# Side-chain variants of a nanobody against Paenibacillus exosporium protein C

A site built largely from β-strands poses a mixed chemical problem: a binder has to cover nonpolar side chains without leaving nearby backbone groups and charges unsatisfied. Nanobody mutants were compared at such a site on exosporium protein C from Paenibacillus. All structures and binding effects described here were predicted, and none was measured.

Target sequence: MAFTTGYMTNTRDFGTACSNVVVNLVNEDTVNAATVTIQIFFSLVPDTKIPLYVTSVNVPANSIARRTFFIQGVLAYEVQYNVVAAVPSNVVLSNFGLDQFGNVVQEHRVLQSELTTIAVLSPVS

Starting nanobody: EVQLVESGGGLVQPGGSLRLSCAASGFTFELNHLIGWVRRAPGKGEELVARIFLLFGDTSYADSVKGRFTISADISKNTAYLQMNSLRVEDTAVYYCARILALGDDGGVEADYWGQGTLVTVSS

Predicted structure:
């Protein structure tokens, strides 16, 4: 089951808003582990979506995993997820943008309810 | 077939300098790559010493090395560098080059490509 944040603008009047994206993965399944693939994309030119990071995370039953991705200087980005689990709805996803001082940037908070379901992850090659 | 290859390690006196090199093989450096240096000393965990995001040359350093170490990259040569100045005994470690993906829960470095490491020994 795959999801996207959509395309997130990261520019400000001077510099960029977020230097990091923190991804929180919560597995509420009490028995089975889940695997979450995370893909982050950005654009250098208007019509291109370029892979920035691609990784997979195993989240044990009744556990959390957290990953921090560096995006300093990136003008826009998209976070995509693919969840492989016995019950995918037991995996709760969220991501937060942090500024260069480690503070949460409120406009760059994406909760599970704000994710759009997509059929498949975008190609990374 | 994908490799990062470090060189430039060795024995040096306190206060001396070394320049480490990290050459990519089987892939080329791209603007979307985050390249870093991670060191391990005996009895200590990993420390992310320096990183460079190639898109804008954005750099970051561990507090322990700020002002002494400089990371750089030459995309045309497919190589990253760590200039280490004012070396101290505490800098003695194996230095690994990596293409960094993320920091994990414990602050450990997650990377998809690692070098073999190059030993730096700082001793009188």
């Amino acid at each position: 089951m795959a999801f996207t944040t959509g395309y997130m603008t990261n520019t400000r009047d001077f510099g960029t808003a977020c230097s990091n994206v923190v991804v929180n993965l919560v597995n509420e399944d009490t028995v089975n582990a889940a695997t979450v693939t995370i893909q982050i994309f950005f654009s250098l030119v208007p019509d291109t979506k370029i892979p920035l990071y691609v990784t997979s995370v195993n989240v044990p039953a009744n556990s959390i995993a957290r990953r921090t991705f560096f995006i300093q200087g990136v003008l826009a980005y998209e976070v995509q997820y693919n969840v492989v689990a016995a019950v995918p709805s037991n995996v709760v996803l969220s991501n937060f943008g942090l500024d260069q001082f480690g503070n949460v940037v409120q406009e760059h908070r994406v909760l599970q309810s704000e994710l759009t379901t997509i059929a498949v992850l975008s190609p990374v090659s | 077939e994908v490799q990062l290859v470090e060189s430039g390690g060795g024995l040096v006196q306190p206060g001396g300098s070394l320049r480490l090199s990290c050459a990519a093989s089987g892939f080329t450096f791209e603007l979307n790559h985050l390249i870093g240096w991670v060191r391990r000393a005996p009895g200590k965990g990993e420390e992310l010493v320096a990183r460079i995001f190639l898109l804008f040359g954005d750099t970051s350093y561990a507090d322990s090395v700020k002002g002494r170490f400089t990371i750089s990259a030459d995309i045309s040569k497919n190589t990253a560098y760590l200039q280490m100045n004012s070396l101290r005994v505490e800098d003695t470690a194996v230095y690994y080059c990596a293409r960094i993906l993320a920091l994990g829960d414990d602050g450990g470095v997650e990377a998809d490509y690692w070098g073999q490491g190059t030993l730096v020994t700082v001793s009188s």

Each mutant was made from and compared with the template, meaning the best design up to that point. Numbering is sequential along each chain and follows no antibody scheme. Residues belong to the binder unless labelled as the target's.

(1) Under p.Leu55Ile in CDR2, predicted affinity did not move appreciably. Ile55 lay against target Phe42 and Leu44, whereas the starting design could not be placed reliably. This nonpolar contact brought no evident advantage, and Leu55 was kept.

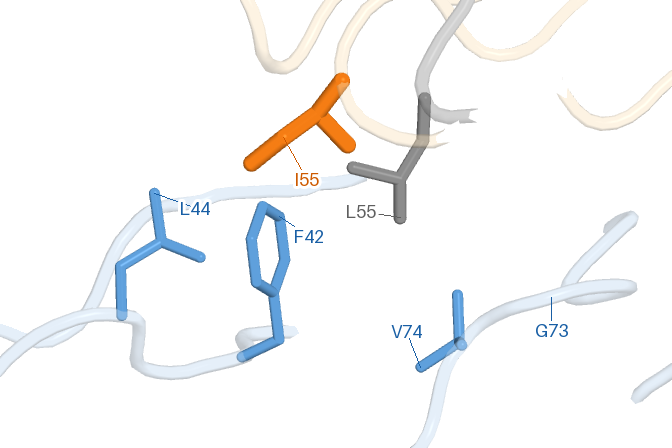
p.Leu55Ile is shown with target Phe42, Leu44, Gly73 and Val74 (old side chain gray, new orange, target blue). Dashes in these pictures mark polar contacts in a single prediction; the text counts only contacts that most of the models share.

(2) For the binder carrying p.Phe56Asn in CDR2, modelled association was strongly favored over the template. The complex became well defined, with Asn56 hydrogen-bonded to the backbone of target Gln72. A small amide probably suited this loop's polar backbone better than a phenyl ring. This mutant became the template.

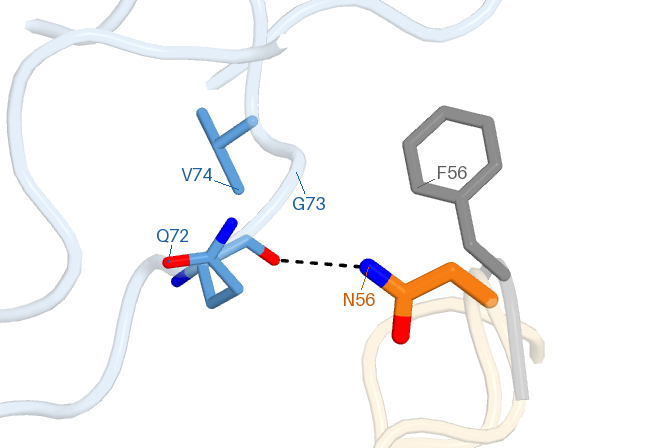
p.Phe56Asn is shown with target Gln72, Gly73 and Val74.

(3) The CDR1 variant p.Leu31Tyr was predicted to perform on par with the template. Leu31 had only grazed target Leu44, while tyrosine rested on target Phe42, Leu44 and Ile50. The broader contact gave no clear benefit, and Leu31 stayed.

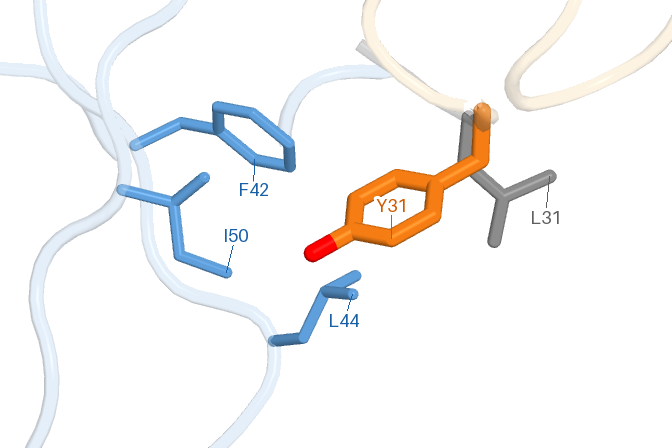
p.Leu31Tyr is shown with target Phe42, Leu44 and Ile50.

(4) Under p.Phe53Leu in CDR2, computed affinity moved sharply downward. Phe53 had spanned target Leu52, Phe70 and Val74, of which leucine reached only Phe70. This template, which was retained, apparently depended on the wider nonpolar coverage.

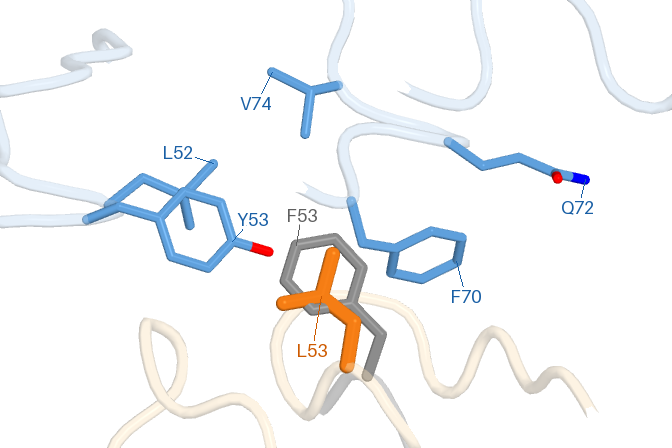
p.Phe53Leu is shown with target Leu52, Phe70 and Val74.

(5) With p.Leu101Phe in CDR3, predicted association was strongly disfavored relative to the template. Leu101 had lightly brushed target Tyr53, Val54, Thr55 and Phe69, and the mutant had no reliable placement. The ring may have been too bulky, and leucine was kept.

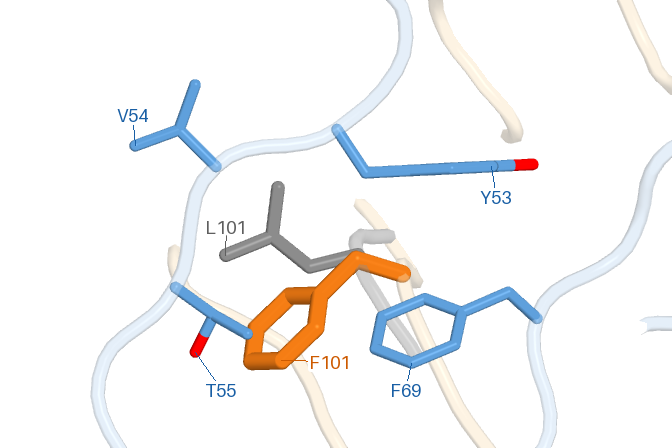
p.Leu101Phe is shown with target Tyr53, Val54, Thr55 and Phe69.

(6) The CDR3 variant p.Ala102Gly performed far worse than the template in the predictions and was dropped. Ala102 had sat against target Arg67 and Phe69, whereas glycine skimmed target Thr68 and Phe70. Packing on target Phe70 passed from binder Phe53 and Asp58 to binder Leu48, Ile100 and Leu103, and the Asn56 hydrogen bond disappeared. Losing the methyl group seemingly let the interface shift.

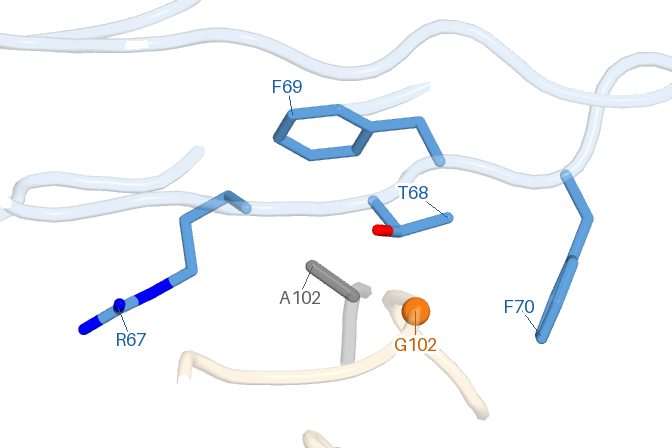
p.Ala102Gly is shown with target Arg67, Thr68, Phe69 and Phe70.

(7) Under p.Asn32Phe in CDR1 and p.Arg51Ile in CDR2, expected affinity fell steeply. Asn32 had contacted target Phe42 and Leu52 and hydrogen-bonded to the backbone of target Pro51, while binder Arg51 had lain against target Phe70. The mutant gave no dependable complex and was discarded, with neither mutation individually implicated.

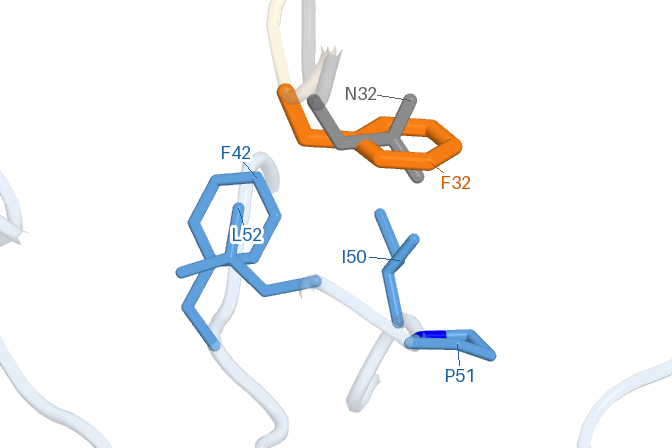
p.Asn32Phe, with the variant laid onto the template's pose, is shown with target Phe42, Ile50, Pro51 and Leu52.

(8) For the binder carrying p.Ala102Ser, modelled association was on par with the template. Serine preserved alanine's contacts with target Arg67 and Phe69, probably because, unlike glycine, it has a β-carbon. Ala102 remained.

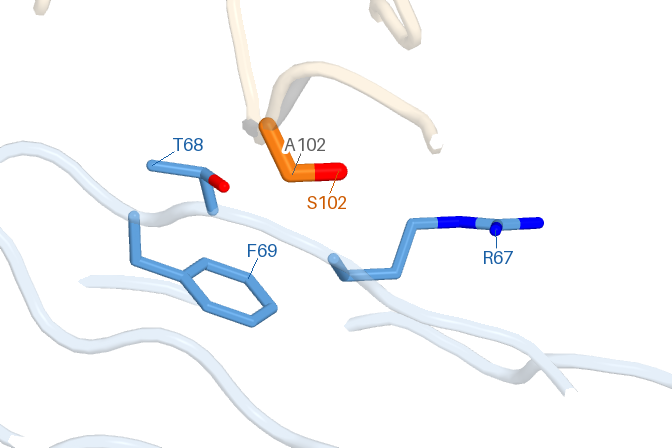
p.Ala102Ser is shown with target Arg67, Thr68 and Phe69.

(9) The variant combining p.Asp58Ala in CDR2 and p.Leu103Ile in CDR3 was predicted to outperform the template. Asp58 had contacted target Phe70, and alanine additionally reached target Gln72. Binder residue 103 kept its main-chain hydrogen bond with the backbone of target Thr68. Removing a charge beside an aromatic ring may have helped, but neither mutation was tested alone. Both were carried forward.

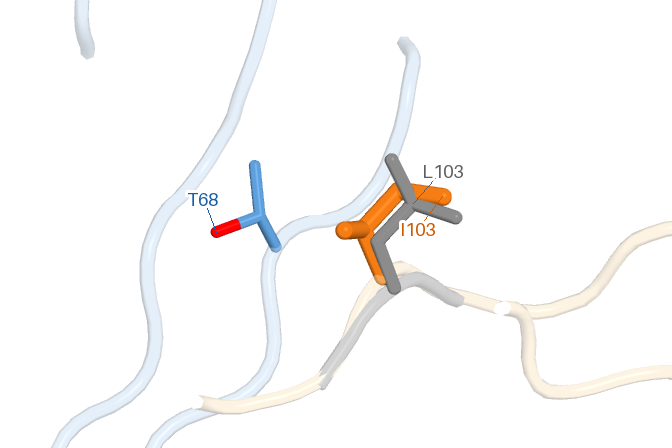
p.Leu103Ile is shown with target Thr68.

(10) Under p.Leu31Val and p.Leu34Phe in CDR1, computed affinity dropped sharply. Valine loosened the contact with target Leu44, while binder Phe34 added target Leu52 to leucine's partners, target Tyr53 and Phe70. Binder Arg51 gained a hydrogen bond to target Asn20, and binder Phe53 met target Phe42 and Gly73. However, binder Phe53 and Ala58 left target Phe70, and Asn56 lost its hydrogen bond. These losses probably outweighed the gains, and neither mutation was kept.

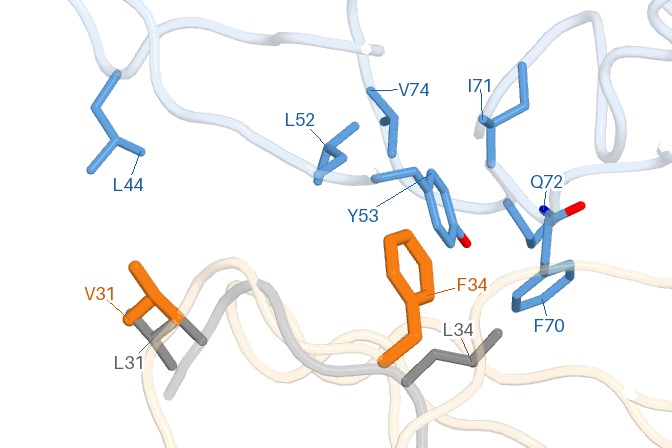
p.Leu31Val and p.Leu34Phe are shown with target Leu44, Leu52, Tyr53 and Phe70.

(11) With p.Glu110Gly in CDR3, predicted association was heavily disfavored. Glu110 had formed a hydrogen bond to target Thr55 and a salt bridge with target Arg67. Glycine made no lasting contact, and binder Leu31 also left target Leu44. Loss of the carboxylate was the likely cause, and Glu110 was retained.

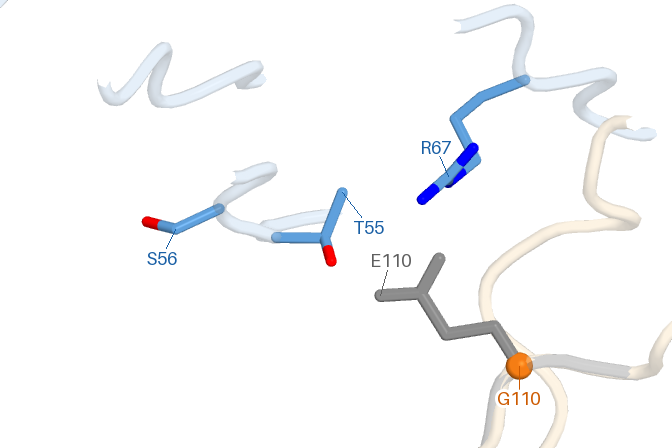
p.Glu110Gly is shown with target Thr55, Ser56 and Arg67.

(12) The p.Ala58Val variant was expected to perform about as well as the template. Valine held target Phe70 but not target Gln72. Elsewhere, binder Glu110 gained packing against target Thr55, and binder Leu34 lost target Tyr53. The changes may have offset each other, and Ala58 stayed.

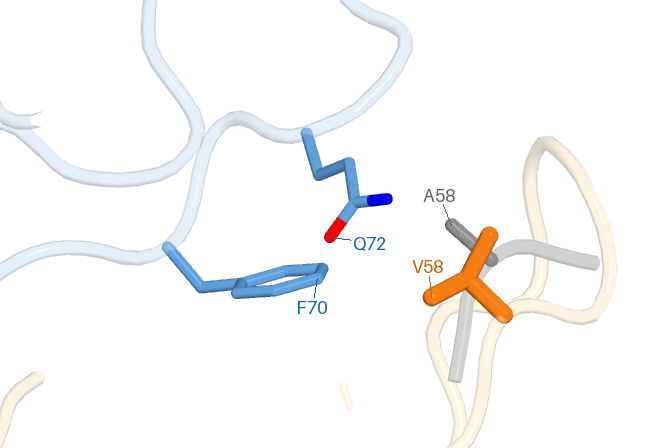
p.Ala58Val is shown with target Phe70 and Gln72.

(13) Under p.Leu31Ile and p.Ile103Val, modelled affinity was essentially unchanged. Residue 31 still met target Leu44, and binder residue 103 still bonded to target Thr68 through the main chain, which plausibly made its side chain less important. The template was retained.

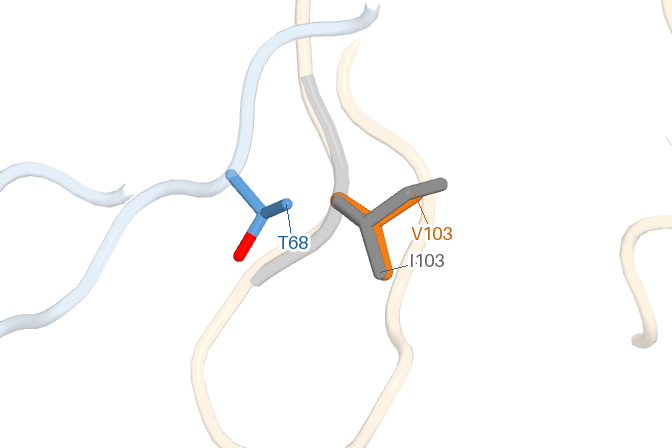
p.Ile103Val is shown with target Thr68.

(14) For the binder carrying p.Leu34Phe and p.Arg51Lys, computed association was strongly disfavored. Both original residues had contacted target Phe70, with Leu34 also reaching target Tyr53. The mutant could not be placed reliably and was dropped. Both mutants containing Phe34 thus fared badly, suggesting crowding, although neither isolated that mutation.

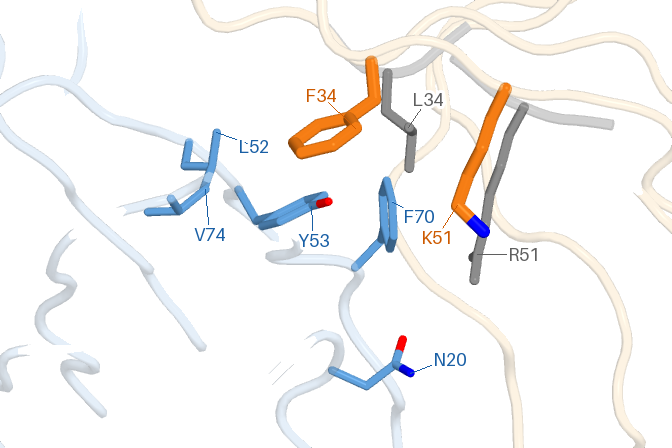
p.Leu34Phe and p.Arg51Lys are shown with target Asn20, Leu52, Tyr53, Phe70 and Val74.

(15) Made on the current template, the p.Ala102Gly variant was again predicted to perform far worse. Alanine had rested on target Arg67 and Phe69, and this time glycine yielded no well-defined complex. Lost packing or added loop flexibility could explain this, and Ala102 was kept.

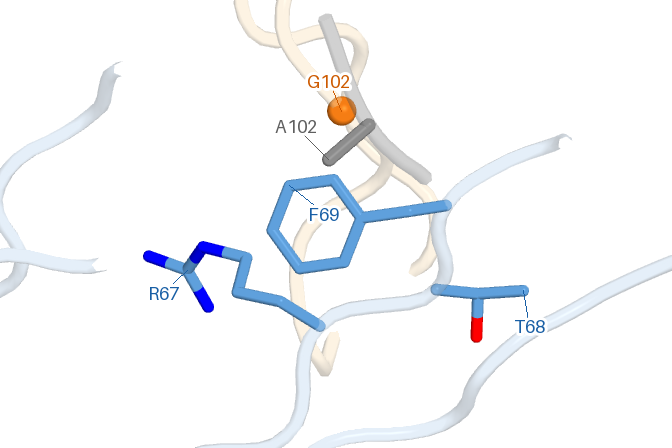
p.Ala102Gly is shown with target Arg67, Thr68 and Phe69.

(16) Under p.Phe53Leu on the current template, predicted affinity moved upward. As in mutant 4, contact narrowed from target Leu52, Phe70 and Val74 to Phe70 alone. Here, however, binder Asn32 gained packing against target Leu52 and binder Asn56 against target Gly73, while binder Leu31 left target Leu44. The two templates differed only at positions 58 and 103, so Ala58, Ile103 or both may have let the loops settle around the smaller side chain. This mutant became the template.

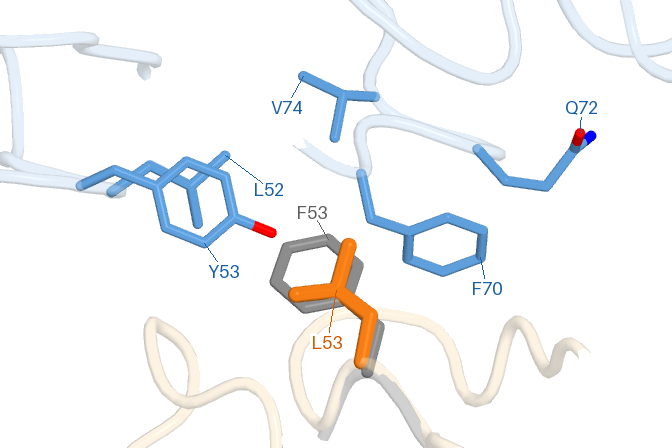
p.Phe53Leu is shown with target Leu52, Phe70 and Val74.

(17) With p.Ala102Ser on this template, expected association was again about the same. Serine maintained the contacts with target Arg67 and Phe69, and binder Asp105 gained a backbone hydrogen bond to target Arg66 without evident benefit. Alanine was retained.

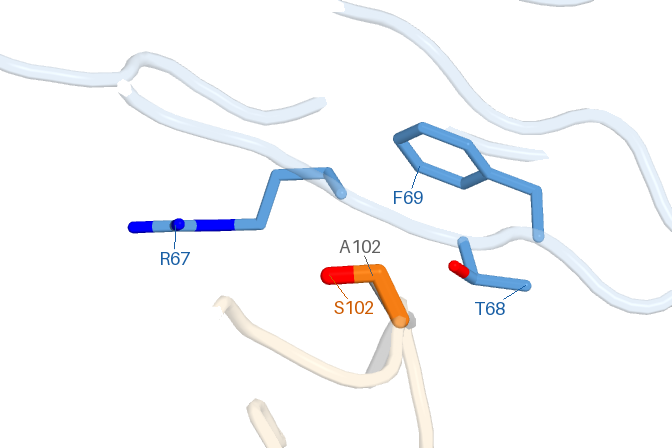
p.Ala102Ser is shown with target Arg67, Thr68 and Phe69.

The best design overall was mutant 16, which carried p.Phe53Leu, p.Phe56Asn, p.Asp58Ala and p.Leu103Ile. It was predicted to bind far better than the starting nanobody, through a confidently modelled interface.

Final nanobody: EVQLVESGGGLVQPGGSLRLSCAASGFTFELNHLIGWVRRAPGKGEELVARILLLNGATSYADSVKGRFTISADISKNTAYLQMNSLRVEDTAVYYCARILAIGDDGGVEADYWGQGTLVTVSS

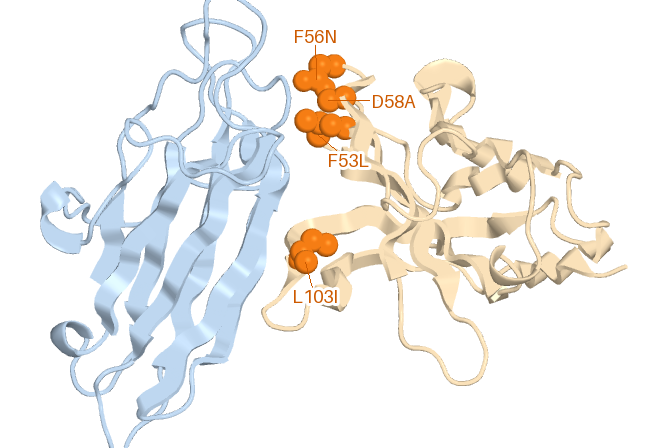
The final complex is shown with the target pale blue, the binder pale orange and side chains that differ from the start as orange spheres.

The predictions favored a binder that surrounded target Phe70 and made polar contacts on either side of it. Binder Leu34, Arg51, Leu53, Ala58 and Ser60 covered that ring. Alanine and valine both suited position 58, while the choice of leucine or phenylalanine at 53 depended on the rest of the design. A small amide was favored at 56, where it bonded to the backbone of target Gln72 and Gly73. Binder Asn32 and Leu55 covered target Phe42, with the asparagine also bonding to the backbone of target Pro51.

In CDR3, the predictions favored alanine or serine at 102, along with main-chain pairing of Ile103 and Asp105 with target Thr68 and Arg66, respectively. Acidic side chains at binder positions 105 and 110 met target Arg67. Broader contact at position 31 brought no predicted gain. The changes to avoid, on this evidence, were phenylalanine at 56 or 101 and glycine at 102 or 110, and less certainly, because they were tested only in pairs, phenylalanine at 32 or 34 and replacement of Arg51.